The target is a heavy-metal-associated domain-containing protein from Microbacterium, possibly just one domain of it.

Target sequence: MSQFTFEVTGMTCEHCEHAVGSELSRLPGVQNVAADAATGRVSVTHDLPVDRSSWEAAVSEAGYKVGSWPVSHDA

Starting antibody Fv, with heavy (HC) and light (LC) chains each numbered sequentially: VH: EVQLQQPGPVLVKPGASVRMSCKASGYTFTSYYMNWVKQSHGKSLEWIGIISPKLGLAKYNQKFKGKATLTVDTSSSTAYMELNSLTSEDSAVYYCTREPSRRETGPYIDYWGQGTSVTVSS VL: DVVLTQTPLSLPVNIGDQASISCKSTKSLLYSKSINYLDWYLQKPGQSPQLLIYLASNRYSGVPDRFSGSGSGTDFTLKISRVEAEDLGVYYCFQSLVIFTFGSGTKLEIK

Predicted structure:
């Protein structure tokens, strides 16, 4: 079980946080999602390798955009 | 207008597999997730898993990993669930349910199929 | 795992009575500060479940206003102000915050 944090642009409200969390939670390997509209940060708890393409698709389906992916793993 | 058509009752032998369909109509199939739910007699409803018709990716309740396999055929707007190695504990009604893939504040499950009754008996 | 416990398991009523059904969650279903991921379904005899209330307190389209949902966090209530014959069946709460879970069910039936 690992946690990965990345940026999502355009989240301005609690509904935005829910939309992003909901879409990511439908993906295999995603166990928990914490989206924070105030910081634009999304933290995903996962038990499969990070799949950038499917995670980007989920964020896009929610109506938002991944800002940048971290270049290295942070704790 | 929205319909999720499921087959009628199925009688199967222990150890066999069954594949049931859920044919969707009245909406854009790839714009909604499809969930599957088990209802055993005398038990609560249990979520089995979800499939994205757009991505072809399925996520399963841990209890049903290895038991259930979810697939879709987007050309026929049909979702499928296969249950393998059937035992009497698999006897239940199985529902397909529709879930919006783009949501703001709406419900997670808005339509249910009528259910397929599976009876596992020798 | 999130467990949803409903009380009572059986609720006998007369037509016209007020009814109240409780759903308690082992984990808070409140997201962020204002959104509770708790829905209510009714399953009438011989039918599939139908949605009544979503996100704790919002009535789904076509649901009569005698149905109301309330609560937050771990404690939720469904109320029916005047029970009608068409309201009889089994009521389920459902959470969608942490992998989906259904409640144990409450059977609303005539005394």
């Amino acid at each position: 079980m690992s946690q990965f944090t990345f940026e999502v642009t355009g989240m301005t409200c609690e509904h935005c946080e829910h939309a992003v969390g909901s879409e990511l939670s439908r993906l295999p390997g995603v166990q928990n999602v914490a989206a924070d509209a105030a910081t634009g940060r999304v933290s995903v708890t996962h038990d499969l390798p990070v799949d950038r393409s499917s995670w980007e698709a989920a964020v896009s389906e929610a109506g938002y955009k991944v800002g940048s992916w971290p270049v290295s793993h942070d704790a | 207008e929205v319909q999720l058509q499921q087959p009628g009752p199925v009688l199967v032998k222990p150890g066999a597999s069954v594949r049931m369909s859920c044919k969707a109509s009245g909406y854009t199939f790839t714009s909604y997730y499809m969930n599957w739910v088990k209802q055993s007699h005398g038990k609560s409803l249990e979520w089995i898993g979800i499939i994205s018709p757009k991505l072809g990716l399925a996520k399963y309740n841990q209890k049903f990993k290895g038991k259930a396999t979810l697939t879709v055929d987007t050309s026929s707007s049909t979702a499928y669930m296969e249950l393998n190695s059937l035992t009497s504990e698999d006897s239940a009604v199985y529902y397909c349910t529709r879930e919006p893939s783009r949501r703001e504040t709406g419900p997670y499950i808005d339509y249910w199929g009528q259910g397929t009754s599976v009876t596992v008996s020798s | 795992d999130v467990v949803l416990t409903q009380t009572p398991l059986s609720l006998p009523v007369n037509i016209g009575d007020q009814a109240s059904i409780s759903c308690k969650s082992t984990k808070s279903l409140l997201y962020s500060k204002s959104i509770n991921y708790l829905d209510w379904y009714l399953q009438k005899p011989g039918q599939s479940p139908q949605l009544l209330i979503y996100l704790a307190s919002n009535r789904y389209s076509g649901v009569p206003d005698r149905f109301s949902g309330s609560g937050s966090g771990t404690d939720f209530t469904l109320k029916i102000s005047r029970v009608e014959a068409e309201d009889l069946g089994v009521y389920y709460c459902f959470q969608s915050l942490v992998i989906f879970t259904f409640g144990s069910g409450t059977k609303l039936e005539i005394k």

Nothing here is measured in a lab: every structure and every effect on binding is a computed prediction.

Against the target, the HC Y33A + LC Y31F + LC S32Q + LC F100E mutant is predicted to perform far worse than the starting design. Originally, HC Y33 hydrogen-bonds to target E23 and packs against E23 and R26, LC F100 also meets R26, and LC Y31 and S32 touch target E17 and E14, respectively. The mutant has no reliable pose, and the blame cannot be assigned to one mutation.

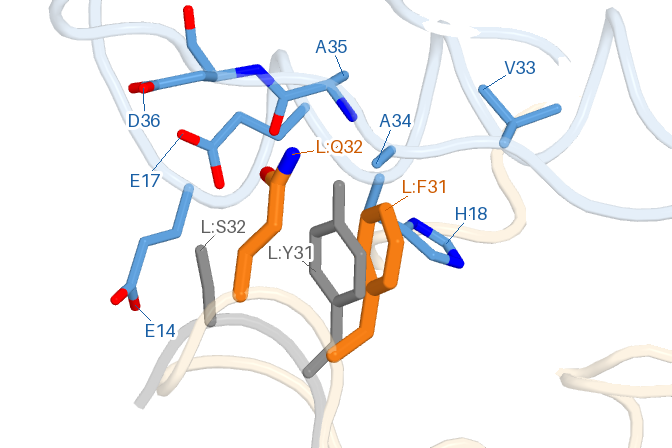
LC Y31F and S32Q on the earlier pose near target E14, E17 and H18, with old side chains gray, new ones orange and target residues blue. The close-ups each come from a single predicted structure, whose polar contacts are dashed; the text goes by what most predictions agree on, which may be fewer bonds.

With HC Y33G alone, predicted binding drops sharply, again without a dependable pose. Glycine removes both the hydroxyl that can bond to target E23 and the ring lying against R26, which suggests that this CDR-H1 tyrosine is an anchor.

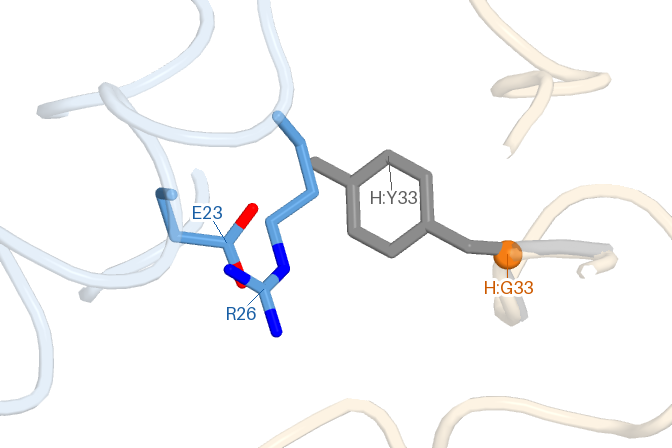
HC Y33G on the earlier pose, with target E23 and R26.

HC T105N does essentially nothing to predicted binding. Asparagine, another small polar residue, rests against target H15 as threonine does in CDR-H3. A new hydrogen bond from HC S101 to target E23 brings no clear benefit, and the starting design stays.

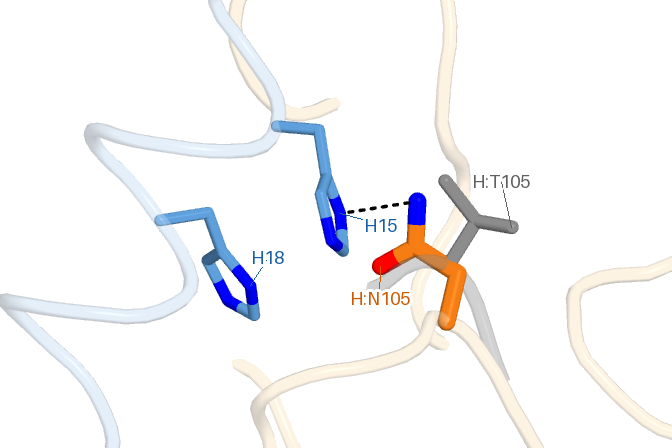
HC T105N with target H15 and H18.

The HC P107Y mutant is predicted to perform far better and becomes the best design so far. The CDR-H3 proline has no consistent contact, whereas tyrosine lies along target H18, A19, S22 and E23 and hydrogen-bonds to E23. The pose shifts: HC Y108 loses its bonds to target H18 and S22, while HC S101 gains one to target E23, and LC Y31 and K33 gain bonds to target E17 and E14. A large ring with a polar tip seems well suited to this helix face.

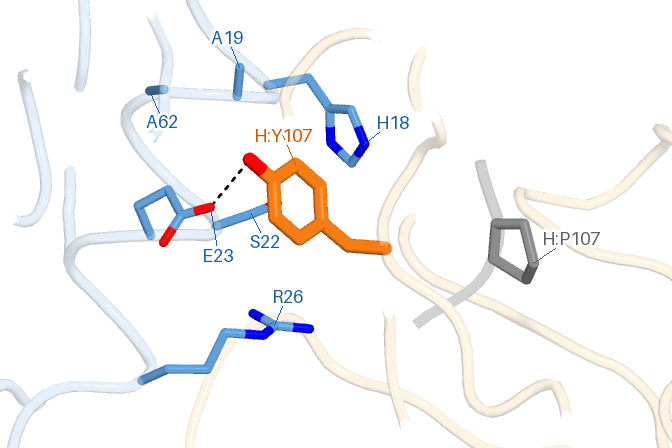
HC P107Y with target H18, A19, S22 and E23, the old binder overlaid on the new pose.

Following LC Y31E, predicted binding is greatly reduced. The CDR-L1 tyrosine bonds to the backbone of target E17 and A35 and packs against E17 and H18, but glutamate keeps only the H18 contact. HC Y107 also slips off H18, and the HC S101 and LC K33 bonds go. Repulsion from acidic target E14 and E17 is a plausible cause.

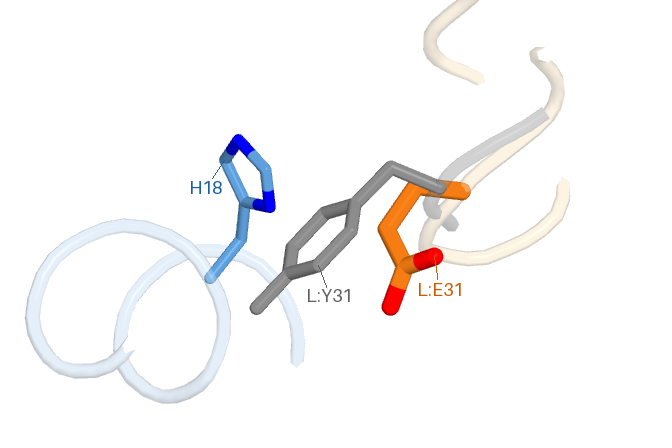
LC Y31E with target H18, the old binder overlaid on the new pose.

Combining HC L55R + HC R103K + LC Y31W + LC F100V weakens predicted binding severely. HC L55's packing on target A57 and HC R103's contacts with target A62 and Y64 give way to glancing touches. Tryptophan at LC 31 still meets target E17 and H18 but lacks the tyrosine's hydrogen bonds, and valine at LC 100 falls short of target R26. Any of these losses could matter.

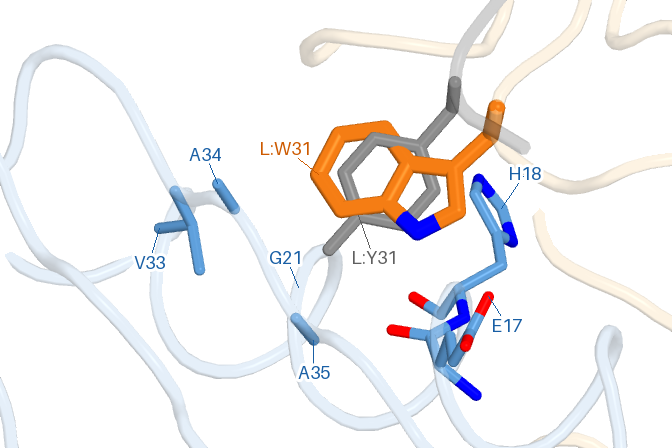
LC Y31W with target E17, H18 and A35.

The HC A58W mutant is expected to do far worse than the best design so far. The CDR-H2 alanine only grazes target P28, and tryptophan yields no trustworthy pose. So slight a contact does not explain the loss, though the bulky ring may crowd the loop.

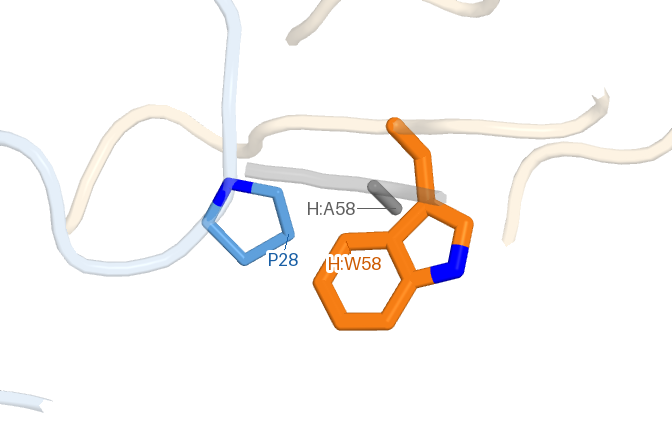
HC A58W with target P28.

After HC K59V + HC E99W + HC R103S + LC S96W, predicted binding falls steeply and no convincing pose remains. HC K59 normally bonds to the backbone of target S25 and V30, HC E99 forms a salt bridge with target R26, HC R103 reaches target A62 and Y64, and LC S96 brushes R26. Removing three charged contacts while adding two large rings offers several possible causes.

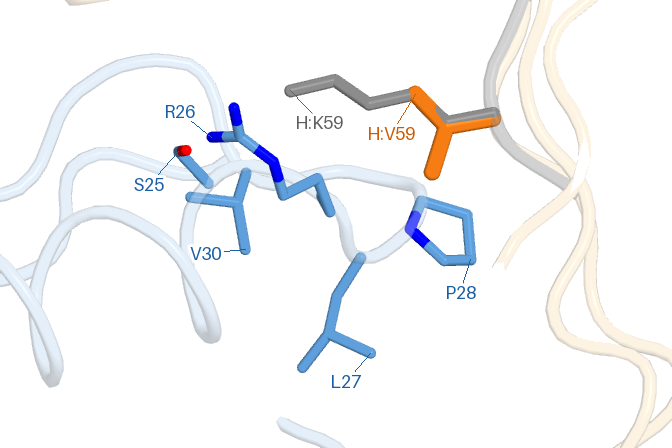
HC K59V on the earlier pose, with target S25, R26, P28 and V30.

What HC Y33D does to predicted binding is cut it drastically, leaving the pose uncertain. Aspartate probably cannot replace the ring's packing against target R26, and it brings a negative charge toward the tyrosine's hydrogen-bond partner, target E23.

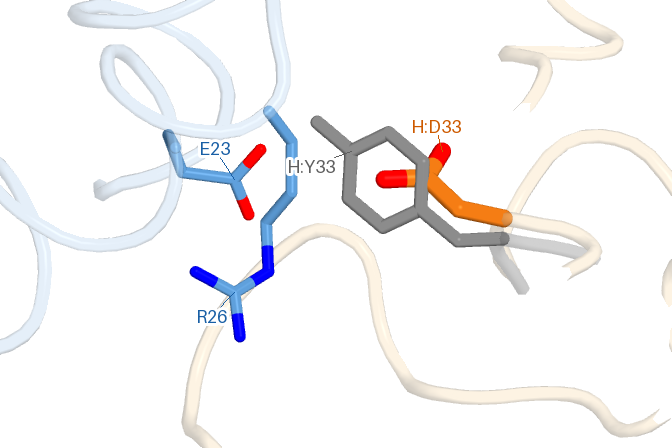
HC Y33D on the earlier pose, with target E23 and R26.

The LC I99E mutant is predicted to perform on a par with the best design so far and is not kept. In CDR-L3, isoleucine and glutamate both merely skim target Q31, so this position appears to tolerate a charge without using it.

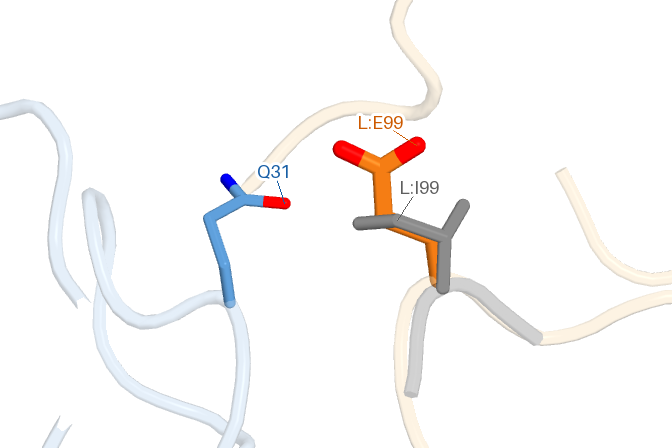
LC I99E with target Q31.

With HC Y33E, predicted binding is much weaker, and the complex has no reliable pose. The extra length over aspartate does not help: any attraction to target R26 apparently fails to offset losing the ring and placing an acid near target E23.

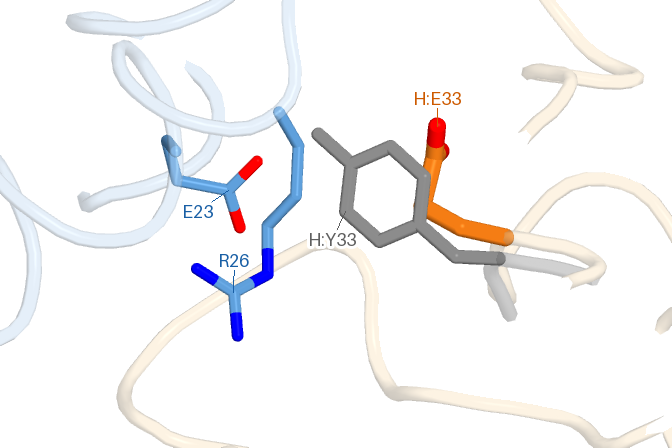
HC Y33E on the earlier pose, with target E23 and R26.

LC I99N improves predicted binding and is carried forward. Isoleucine's passing touch on target Q31 becomes a hydrogen bond, plausibly because the short asparagine amide is placed to pair with Q31 where glutamate is not. LC Y31 also gains packing on target V33, while the bond from HC S101 to target E23 disappears.

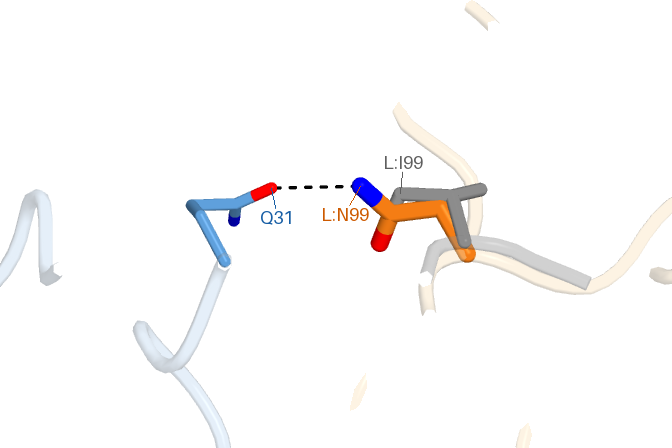
LC I99N with target Q31.

The HC I50E + HC K59E + LC L55N + LC V98I mutant fares far worse in prediction, with no credible pose. The replaced residues contact the target at R26 (HC I50), the S25 to V30 stretch (HC K59), H18 (LC L55) and Q31 (LC V98). Glutamate cannot donate hydrogen bonds to backbone carbonyls as lysine can, and two hydrophobic contacts turn polar, but these effects are not separated.

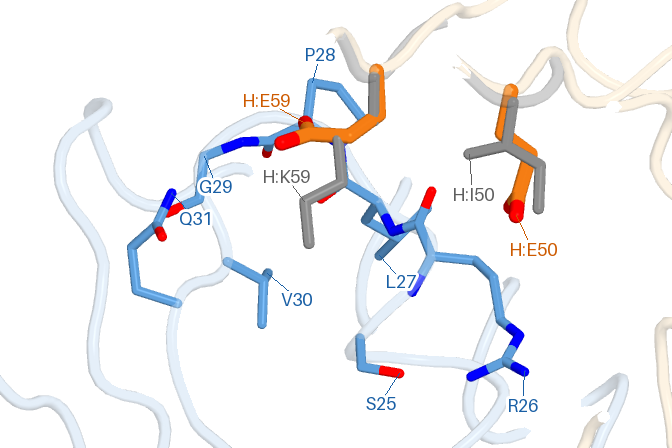
HC K59E and I50E on the earlier pose, with target S25, R26, P28 and V30.

Following LC Y31V + LC Y37M + LC S96T + LC V98I, predicted binding is enhanced, and all four join the best design so far. Valine gives up LC Y31's backbone bonds and packing and only grazes target E14, so a ring is not essential there. Methionine keeps LC Y37's packing on target H18 without its hydrogen bond, threonine brushes target R26 as serine does, and isoleucine extends LC V98's contact from target Q31 to S25.

Nearby, HC Y107 gains packing on target R26, LC S32 switches its bond from target E14 to E17, and LC I35 loses a backbone bond to E14. The fit may be better overall, but no single mutation can take the credit.

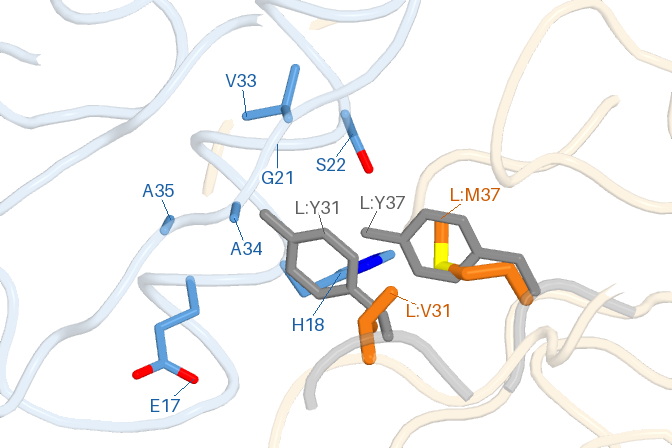
LC Y31V and Y37M with target E17, H18, S22 and V33.

Together, HC Y33S + LC K27L + LC S32E + LC T96G reduce predicted binding. Serine loses HC Y33's hold on target E23 and R26, and leucine loses LC K27's faint touch on target N32. Glutamate at LC 32 bonds to the backbone of target C16, E17 and H18 but sits close to E17's like charge, while glycine at LC 96 makes a backbone bond to target R26. These new bonds may explain why a pose survives without the tyrosine.

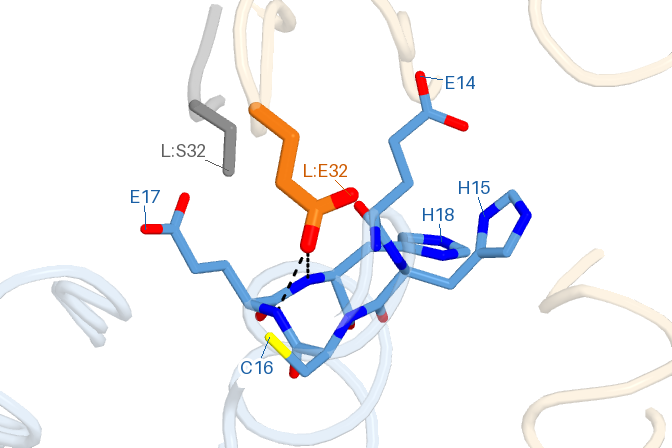
LC S32E with target E14, H15, C16, E17 and H18.

The LC N36S mutant is predicted to match the best design so far, which stays. Neither side chain makes lasting contact from this CDR-L1 position. Changes elsewhere seem to cancel: LC V31 gains a backbone bond to target A35 and LC M37 reaches target S22, while HC L55 and L57 leave target A57 and P28.

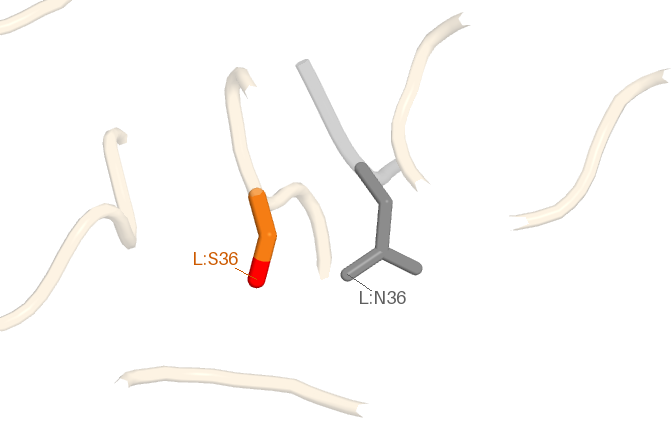
LC N36S, with no target residue close enough to be drawn.

After HC L55V, predicted binding is essentially unaltered, and leucine is retained. The shorter valine loses the packing on target A57, suggesting that this CDR-H2 contact contributes little.

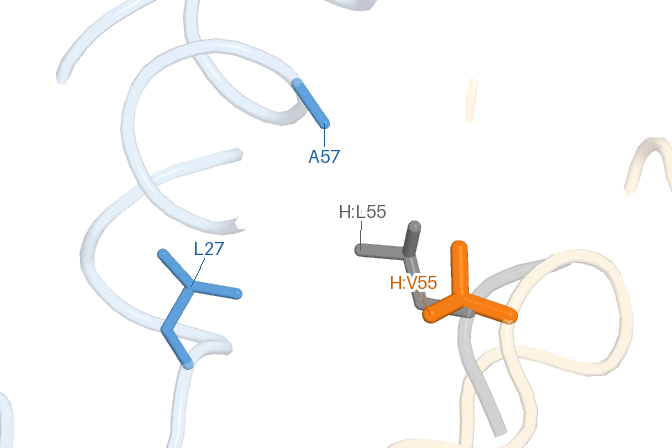
HC L55V with target L27 and A57.

The best design overall carries HC P107Y + LC Y31V + LC Y37M + LC S96T + LC V98I + LC I99N. It has a confidently modelled interface and is predicted to bind far better than the starting design.

Final sequence: VH: EVQLQQPGPVLVKPGASVRMSCKASGYTFTSYYMNWVKQSHGKSLEWIGIISPKLGLAKYNQKFKGKATLTVDTSSSTAYMELNSLTSEDSAVYYCTREPSRRETGYYIDYWGQGTSVTVSS VL: DVVLTQTPLSLPVNIGDQASISCKSTKSLLVSKSINMLDWYLQKPGQSPQLLIYLASNRYSGVPDRFSGSGSGTDFTLKISRVEAEDLGVYYCFQTLINFTFGSGTKLEIK

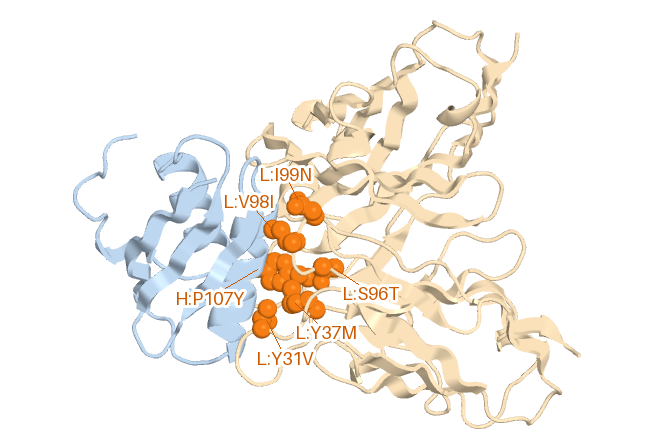
The final complex, with the target pale blue, the binder pale orange and side chains that differ from the start as orange spheres.

The predictions favor a binder that grips the target helix around E23 and R26 with tyrosines at HC 33 and HC 107, each supplying ring packing and a hydrogen bond to E23. The favored design surrounds target R26 with an acid at HC 99 and hydrophobic side chains at HC 50 and LC 100, and uses lysines at HC 59 for the backbone of target S25 and V30 and at HC 54 for target E61. None of these five is tested alone.

At the edges, the predictions favor asparagine at LC 99 for target Q31. The best design also has small polar residues at LC 32 and 34 facing target E14 and E17, and hydrophobic ones at LC 35, 37 and 55 against target H18. HC 55, HC 105 and LC 36 tolerate the modest changes tried. The predictions argue against small or acidic residues at HC 33, an acid at LC 31 and a bulky ring at HC 58.